Today's site posed a mixed chemical problem. The target was a DUF3598 domain-containing protein from Euryarchaeota, and the chain used may be only one domain of it. Its strands offered valines, an isoleucine and a methionine, all of which reward greasy side chains. Threaded among them were acids, arginines and polar residues, which penalise a buried group that finds no partner. Loops at the edge added a proline, an alanine and exposed backbone. A binder therefore had to be oily in some places and polar or charged in others, often within a few residues.

The binder was a nanobody, a single antibody domain that reaches its target mainly through three loops, CDR1, CDR2 and CDR3. Its residues are numbered sequentially along the chain, not by an antibody scheme. Every structure and every change in binding described here came out of a computational model; nothing was measured at the bench.

Target sequence: MNGNTNKTDAFLKNTSIWEGEFTNYVNRAGGVTQQGKIIIETEFQNGIVIQRNIFVRPDGTRSNYVGIARMRIEGNKLLWDGETEEDPNTGAKIRNHSFEGFVTDDQIYILETYDEVLPAGDVERRRNTTHYCFLSESEAVMTANVYVNDELLVFAYTRLWKKK

Starting nanobody, the first parent sequence: QVQLQESGGGLVQPGGSLRLSCAASGFTIEAWHMRWYRQAPGEEREFVAFISALKGRTNYADSVKGRFTISRDNGKNTLYLQMNSLKPEDTAVYFCVAYLGSSVESWGQGTQVTVSS

In silico complex, binder last:
Amino acid sequence: MNGNTNKTDAFLKNTSIWEGEFTNYVNRAGGVTQQGKIIIETEFQNGIVIQRNIFVRPDGTRSNYVGIARMRIEGNKLLWDGETEEDPNTGAKIRNHSFEGFVTDDQIYILETYDEVLPAGDVERRRNTTHYCFLSESEAVMTANVYVNDELLVFAYTRLWKKK
Amino acid sequence: QVQLQESGGGLVQPGGSLRLSCAASGFTIEAWHMRWYRQAPGEEREFVAFISALKGRTNYADSVKGRFTISRDNGKNTLYLQMNSLKPEDTAVYFCVAYLGSSVESWGQGTQVTVSS
């Protein structure tokens, strides 16, 4: 009898609500720390997971901003199934998008690269690495690195707890 | 903590002017890409104006070119949007946004601009 539990399914293959606390270390202008709270909602249907990242205002209400990821699950891989030509938050054009996701019973690894064409015409080459470590079906730690033009600009650390 | 606070919105007649301000704290405004967005009820957010980190290069949505000017005062750590020749279609909540990329950004609460006779 296999006693293993697939902890990542509680996040990827489920309708779920997770709350978290994040700290971003931003390596610009001598370093900046950003801290806050986040709600992550997931929906799963027909091999597609939709993840919504919702920042929380200091008064506890949801912010007006919602980051959305649409991904297809195929075996142990995550594939991008969302928009690849424009950042809906910034209006920047996205080019040369590549998304590689790998899933185990308790880990998610994502490597995403793209060129972002800023509104003024400058191009920023971005490389994002994201790692989830699921400690249980209801608790995870997420870390991420964001590189812009080969310079590490952000290290992100988020603790997550499943609420539903 | 990184915070952005917009001000300067209000009611104005068509053809009038307003200047929006976005005071920043917890970071140096010059070091981040800065934007103005707007959102009318029932509509998606619309890009308005951009100023790049460091170099200060600007760009505008076609709908506001020649009427709106984005600028910053690094000494006051404040972003501005000068809005001239306002039209009823400029009615919206205006948001100030600081960002380094879609995963690293901070949004203000927004300030209402209403253009009506």

The first candidate carried p.Arg57Tyr in CDR2 and p.Leu100Met in CDR3. The modelled interaction got weaker, so the parent sequence stayed. Arg57 had formed a salt bridge with the target's Asp122 and a hydrogen bond to the backbone of Ala120. Tyr57 kept only a hydrogen bond to Asp122, alongside packing on Pro119 and Ala120. Met100 exchanged contact with the target's Arg28 for contact with Val26 and Val154. A neutral tyrosine probably could not replace the arginine's charge, though this pair alone could not assign the blame.

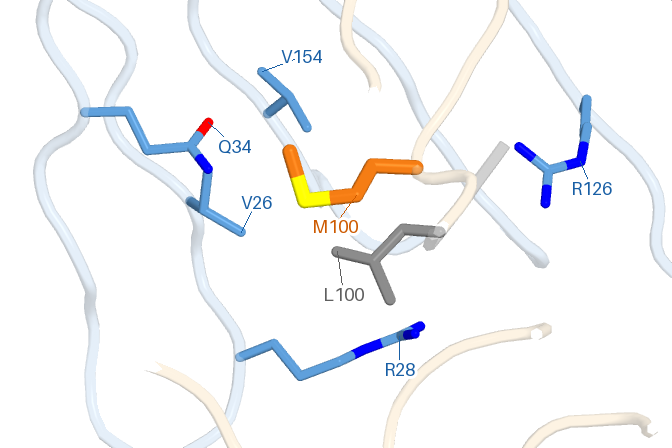
Close-up of p.Leu100Met, old side chain gray and new one orange, with the target's Val26, Arg28, Gln34, Arg126 and Val154 in blue. The close-ups each come from a single predicted structure, whose polar contacts are dashed; the text follows the consensus of the predictions, so the two can differ.

Next came p.Trp32Gln with p.His33Arg, neighbours in CDR1. Together they were predicted to be severely damaging, and neither was kept. In the parent sequence, Trp32 lay against the target's Val26, while His33 touched Leu118 and hydrogen-bonded to Glu124. The model could not place the new side chains reliably, so their contacts cannot be read. Losing the tryptophan's large nonpolar surface may have contributed.

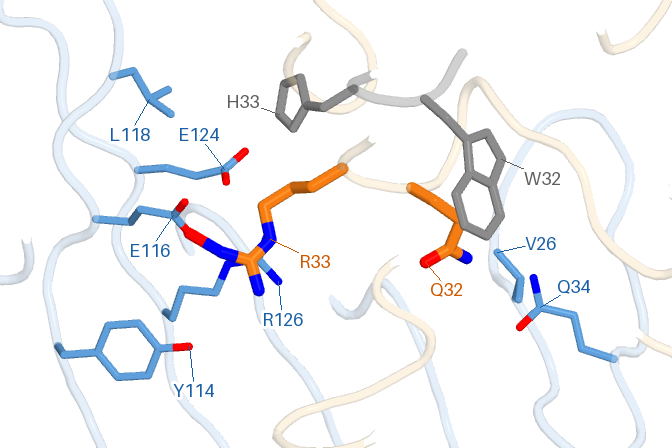
Close-up of p.Trp32Gln and p.His33Arg, with the target's Val26, Gln34, Tyr114, Glu116, Leu118, Glu124 and Arg126.

Another candidate had p.Arg57Tyr as its only substitution. Predicted affinity was lower, and the parent sequence stood. This time Tyr57 settled on the target's Leu118, Pro119 and Ala120, with no bond to Asp122. Nearby, Phe50 lost its contacts with Leu118 and Ala120. With no partner substitution to share the blame, the result pointed to the arginine itself, plausibly because its positive charge suited Asp122.

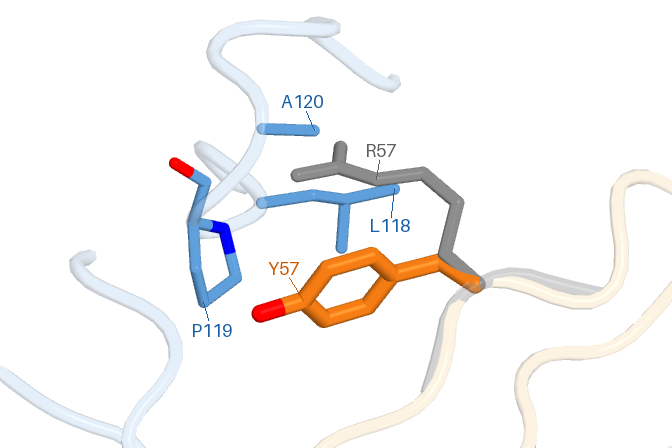
Close-up of p.Arg57Tyr, the old binder laid onto the new pose, with the target's Leu118, Pro119 and Ala120.

Then p.Arg35Ser in CDR1 was combined with p.Tyr99Ile in CDR3. The pair was predicted to be damaging and was dropped. Arg35 had rested on the target's Thr90 and Pro119, and Tyr99 on the same Thr90. Neither replacement received a dependable position in the model. Serine may simply have been too short to cover the ground arginine had covered, but the two effects cannot be separated.

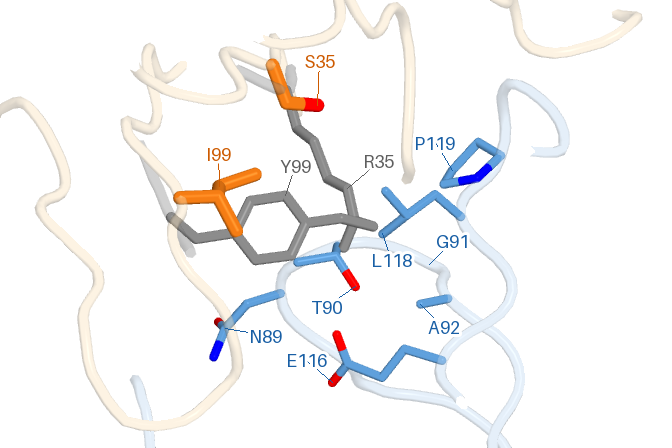
Close-up of p.Arg35Ser and p.Tyr99Ile, with the target's Asn89, Thr90, Gly91, Ala92, Glu116, Leu118 and Pro119.

The following candidate paired p.Trp32Phe in CDR1 with p.Glu105Lys in CDR3. The modelled interaction became much weaker, and the parent sequence was unchanged. Trp32 had been in contact with the target's Val26, and Glu105 with Tyr65. The new placements were again too uncertain to interpret. Phenylalanine is aromatic too, but smaller, so lost surface remains a possible cause; the charge reversal at 105 is another.

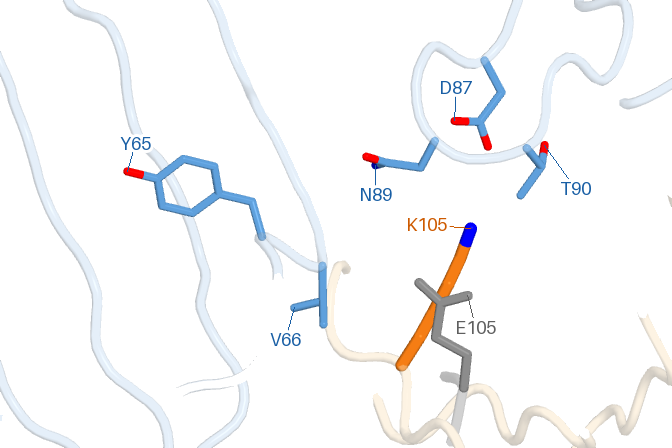
Close-up of p.Glu105Lys, with the target's Tyr65, Val66, Asp87, Asn89 and Thr90.

With p.Phe50Met, in CDR2, predicted affinity was essentially unchanged. The substitution was tolerated but not carried forward. Phe50 had packed against the target's Leu118, Pro119 and Ala120, and Met50 did the same. The likely reason is that both side chains are large and nonpolar, which is what this patch seems to accept.

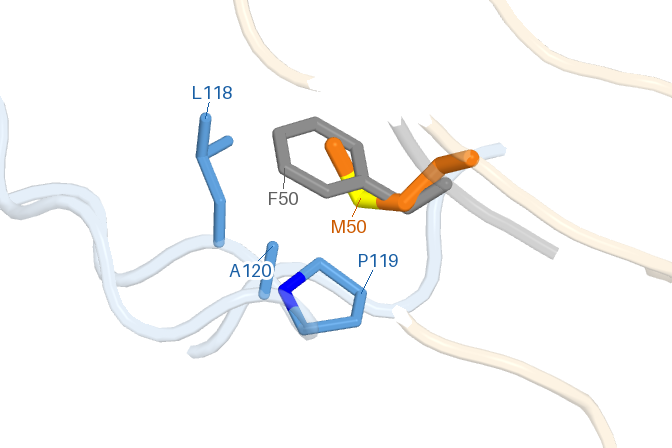
Close-up of p.Phe50Met, with the target's Leu118, Pro119 and Ala120.

One candidate joined p.Thr58Ser in CDR2 to p.Gly101Arg in CDR3. Its predicted affinity was lower, and both substitutions were left behind. Thr58 had only grazed the target's Ala120, and Gly101 had sat lightly beside Glu116 and Arg126. No trustworthy pose emerged for either new residue. Arginine's bulk may have been hard to fit where glycine had no side chain at all, but the pair was not separated.

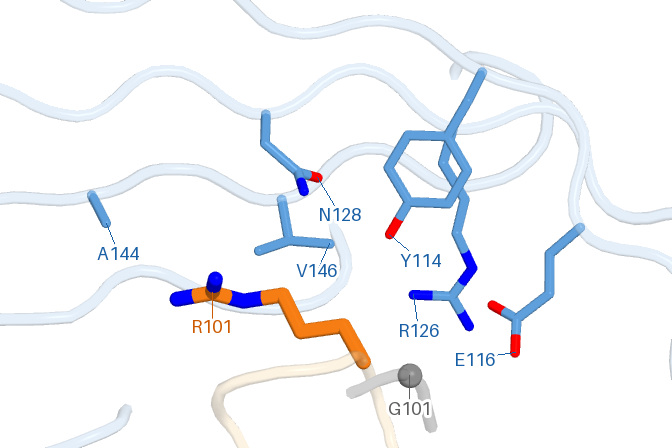
Close-up of p.Gly101Arg, with the target's Tyr114, Glu116, Arg126, Asn128, Ala144 and Val146.

Next, p.Arg35Met in CDR1 came with p.Asn59Ser in CDR2. The combination was predicted to be advantageous, and both substitutions entered the parent sequence. Met35 kept the contact with the target's Thr90 but gave up the one with Pro119. Ser59 preserved the hydrogen bond to the backbone of Pro119 and also reached Ala120. An uncharged methionine may be easier to bury than arginine, though the gain belongs to the pair.

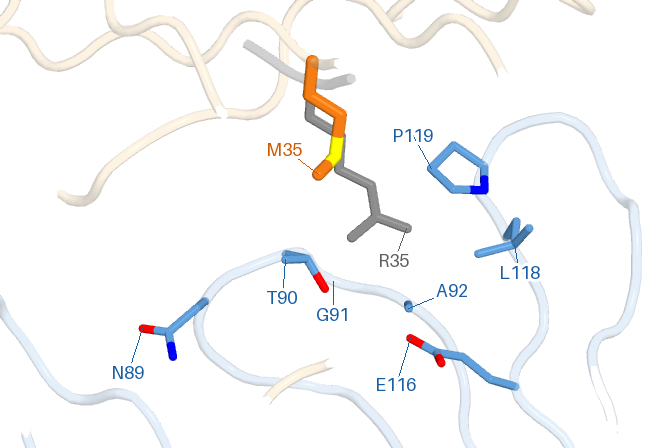
Close-up of p.Arg35Met, with the target's Asn89, Thr90, Gly91, Ala92, Glu116, Leu118 and Pro119.

From that new parent sequence came p.Ser59Asp in CDR2 and p.Ser102Ile in CDR3. The prediction barely moved, and the parent sequence was retained. Asp59 still packed on the target's Pro119 and Ala120, but its hydrogen bond shifted from the backbone of Pro119 to that of Ala120. Ser102 had brushed Phe55, Asp87 and Tyr114; Ile102 lay against Asp87. An oily side chain probably gains little beside a charged one.

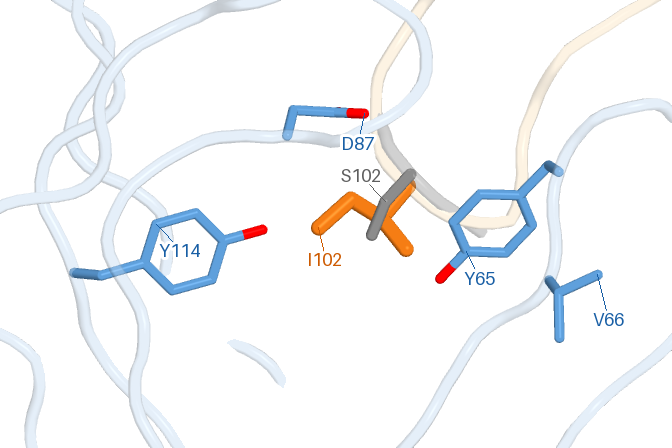
Close-up of p.Ser102Ile, with the target's Tyr65, Val66, Asp87 and Tyr114.

Two CDR3 substitutions followed, p.Gly101Leu and p.Ser103Ile. The modelled interaction got weaker, so neither was kept. Leu101 packed on the target's Arg126, Val146 and Val154. Ile103 touched Phe55, and its backbone hydrogen-bonded to Asn24. On paper, that looked like added contact. Yet Trp32 lost its hold on Val26, which may have cost more than the new packing returned.

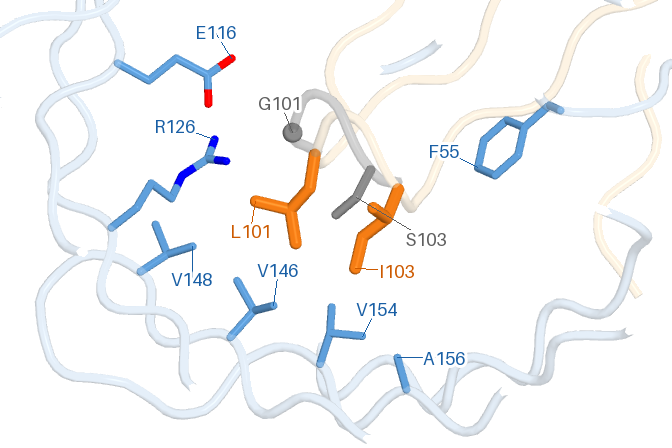
Close-up of p.Gly101Leu and p.Ser103Ile, with the target's Phe55, Glu116, Arg126, Val146, Val148, Val154 and Ala156.

In another candidate, p.Gly26Arg in CDR1 met p.Glu105Lys in CDR3. Predicted affinity was lower, and the parent sequence held. Arg26, like the glycine before it, only skimmed the target's Val32. Glu105 had been close to Asp87, an unfavourable pairing of like charges. Lysine removed that clash, and its backbone hydrogen-bonded to Gln34. The contacts therefore do not explain the loss.

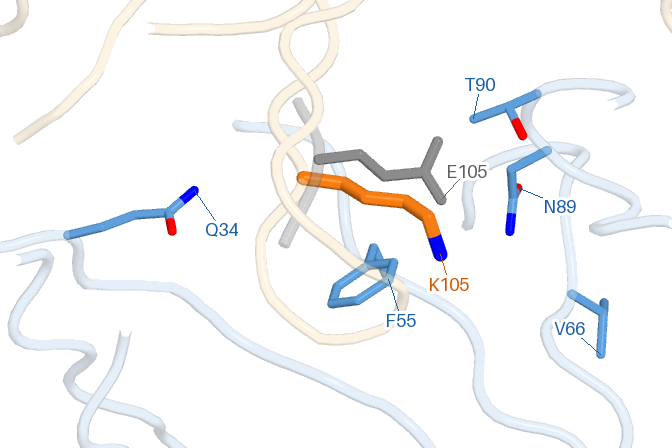
Close-up of p.Glu105Lys, with the target's Gln34, Phe55, Val66, Asn89 and Thr90.

CDR3 changed again with p.Ser103Trp and p.Val104Thr. This pair was predicted to be advantageous, and both became part of the parent sequence. Ser103 had made only faint contact with the target. Trp103 packed on Ile38 and Met142, while its backbone hydrogen-bonded to Asn24. Thr104 stayed on Val154 and added a backbone hydrogen bond to Gln34. A large aromatic side chain plausibly suited the nonpolar surface, but the pair shares the credit.

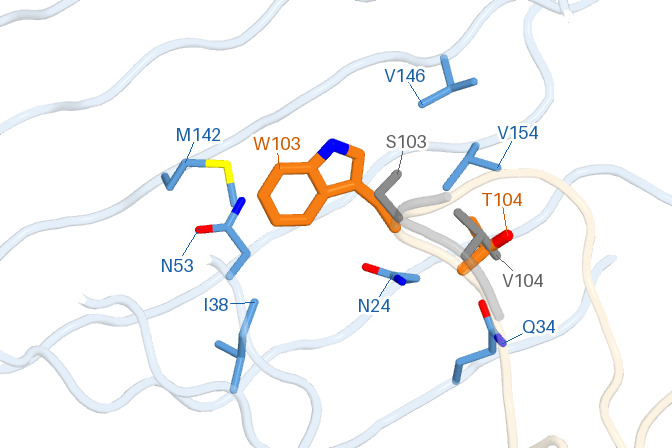
Close-up of p.Ser103Trp and p.Val104Thr, with the target's Asn24, Gln34, Ile38, Asn53, Met142, Val146 and Val154.

Then p.Ser52Asp in CDR2 arrived with p.Trp103Ile in CDR3. Predicted affinity stayed about level, and neither was adopted. Asp52 came near the target's Asp122, like charge facing like charge. Ile103 kept the backbone hydrogen bond to Asn24 and moved its packing to Val146 and Val154. Isoleucine is also nonpolar, which may be why it was tolerated here.

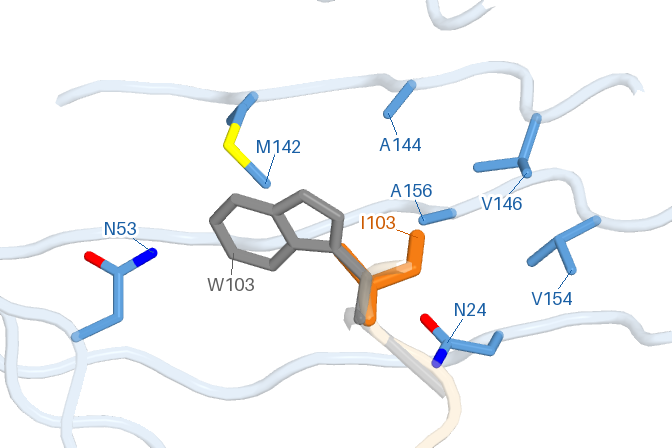
Close-up of p.Trp103Ile, with the target's Asn24, Asn53, Met142, Ala144, Val146, Val154 and Ala156.

A single CDR1 substitution, p.Met34Leu, was also predicted to be neutral, and the parent sequence did not change. Neither methionine nor leucine made steady contact with the target. Exchanging one nonpolar side chain for another of similar size, away from the interface, would be expected to matter little.

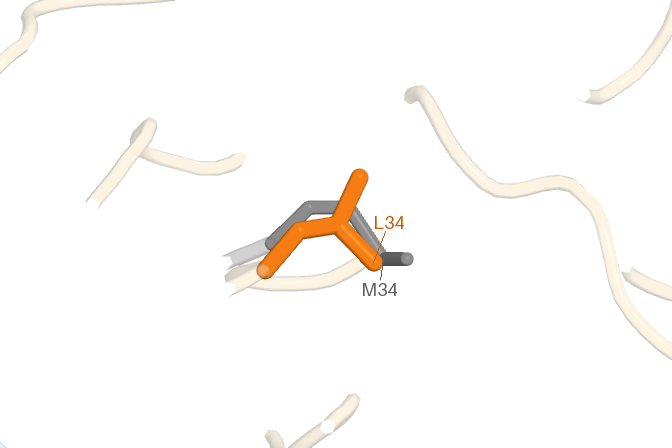
Close-up of p.Met34Leu, with no target residue near enough to be drawn.

With p.Leu100Val, in CDR3, the modelled interaction got stronger, and valine was carried forward. Leu100 had packed on the target's Arg28 and Leu153, with a backbone hydrogen bond to Arg126. Val100 retained only the contact with Arg28, and Tyr99 lost its touch on Glu116. Fewer contacts came with a better prediction, so the contacts do not account for it.

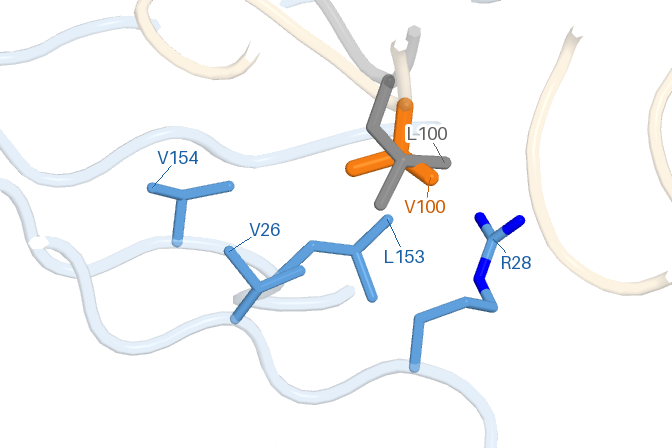
Close-up of p.Leu100Val, with the target's Val26, Arg28, Leu153 and Val154.

Another candidate brought together p.Trp32Arg in CDR1 and p.Gly101Tyr in CDR3. It was predicted to be strongly damaging, and the parent sequence remained in place. Trp32 had packed on the target's Val26, and Gly101 had lightly touched Arg126 and Val146. The model placed neither new side chain with confidence. Lost tryptophan surface and added bulk at 101 are both plausible causes.

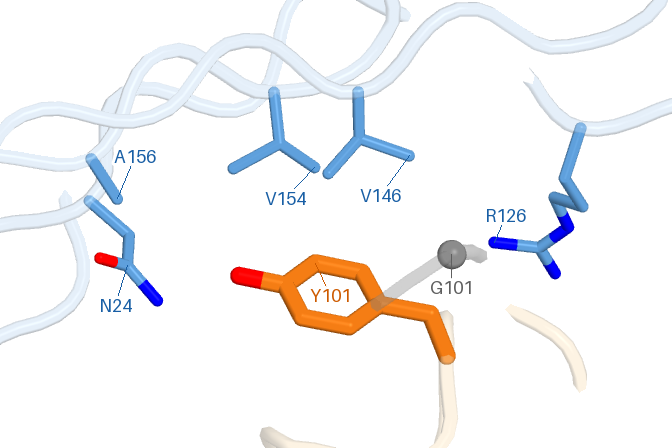
Close-up of p.Gly101Tyr, with the target's Asn24, Arg126, Val146, Val154 and Ala156.

That left the parent sequence with p.Arg35Met, p.Asn59Ser, p.Leu100Val, p.Ser103Trp and p.Val104Thr as the overall best, with a predicted affinity far higher than the starting nanobody's.

Final nanobody: QVQLQESGGGLVQPGGSLRLSCAASGFTIEAWHMMWYRQAPGEEREFVAFISALKGRTSYADSVKGRFTISRDNGKNTLYLQMNSLKPEDTAVYFCVAYVGSWTESWGQGTQVTVSS

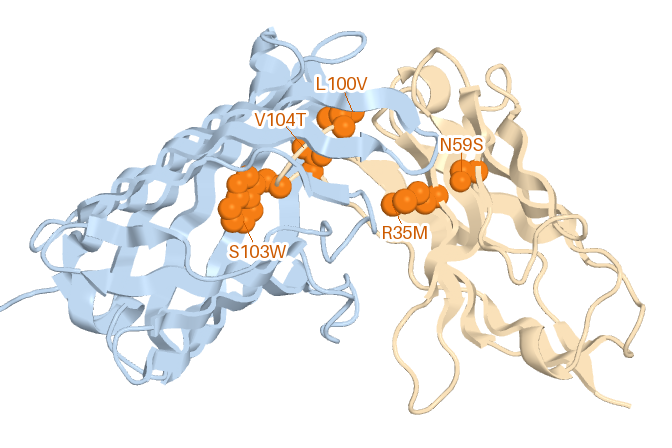
The whole final complex, target pale blue and binder pale orange, with the side chains that differ from the start shown as orange spheres.

So what did this target want from a binder, as far as the predictions go? They favored arginine at 57, where the salt bridge with the target's Asp122 persisted to the end; tyrosine alone was enough to weaken the modelled interaction. At 50 they favored a large nonpolar side chain over Leu118, Pro119 and Ala120, with phenylalanine and methionine about equal.

Tryptophan at 32, against Val26, looked worth keeping. Glutamine, phenylalanine and arginine all coincided with large predicted losses, though always beside a second substitution. Glycine at 101 deserved similar caution: arginine, leucine and tyrosine each appeared in weakened pairs. Lysine at 105 did too, so glutamate seemed the safer choice despite the nearby Asp87.

At 103, a nonpolar side chain could reach the greasy strands. Tryptophan arrived in a favorable pair, while isoleucine did poorly beside Leu101 and held level beside Asp52. Threonine at 104 shared tryptophan's gain. Methionine at 35 and serine at 59 also improved the prediction together, whereas serine at 35 fell in a damaging pair. Valine at 100 helped on its own, for reasons the contacts left open.

The predictions thus favor keeping the positive charge opposite Asp122, placing nonpolar bulk on the hydrophobic patches, and avoiding bulk at 101 or a smaller or polar replacement for Trp32. Where substitutions traveled together, testing them singly would show which one mattered.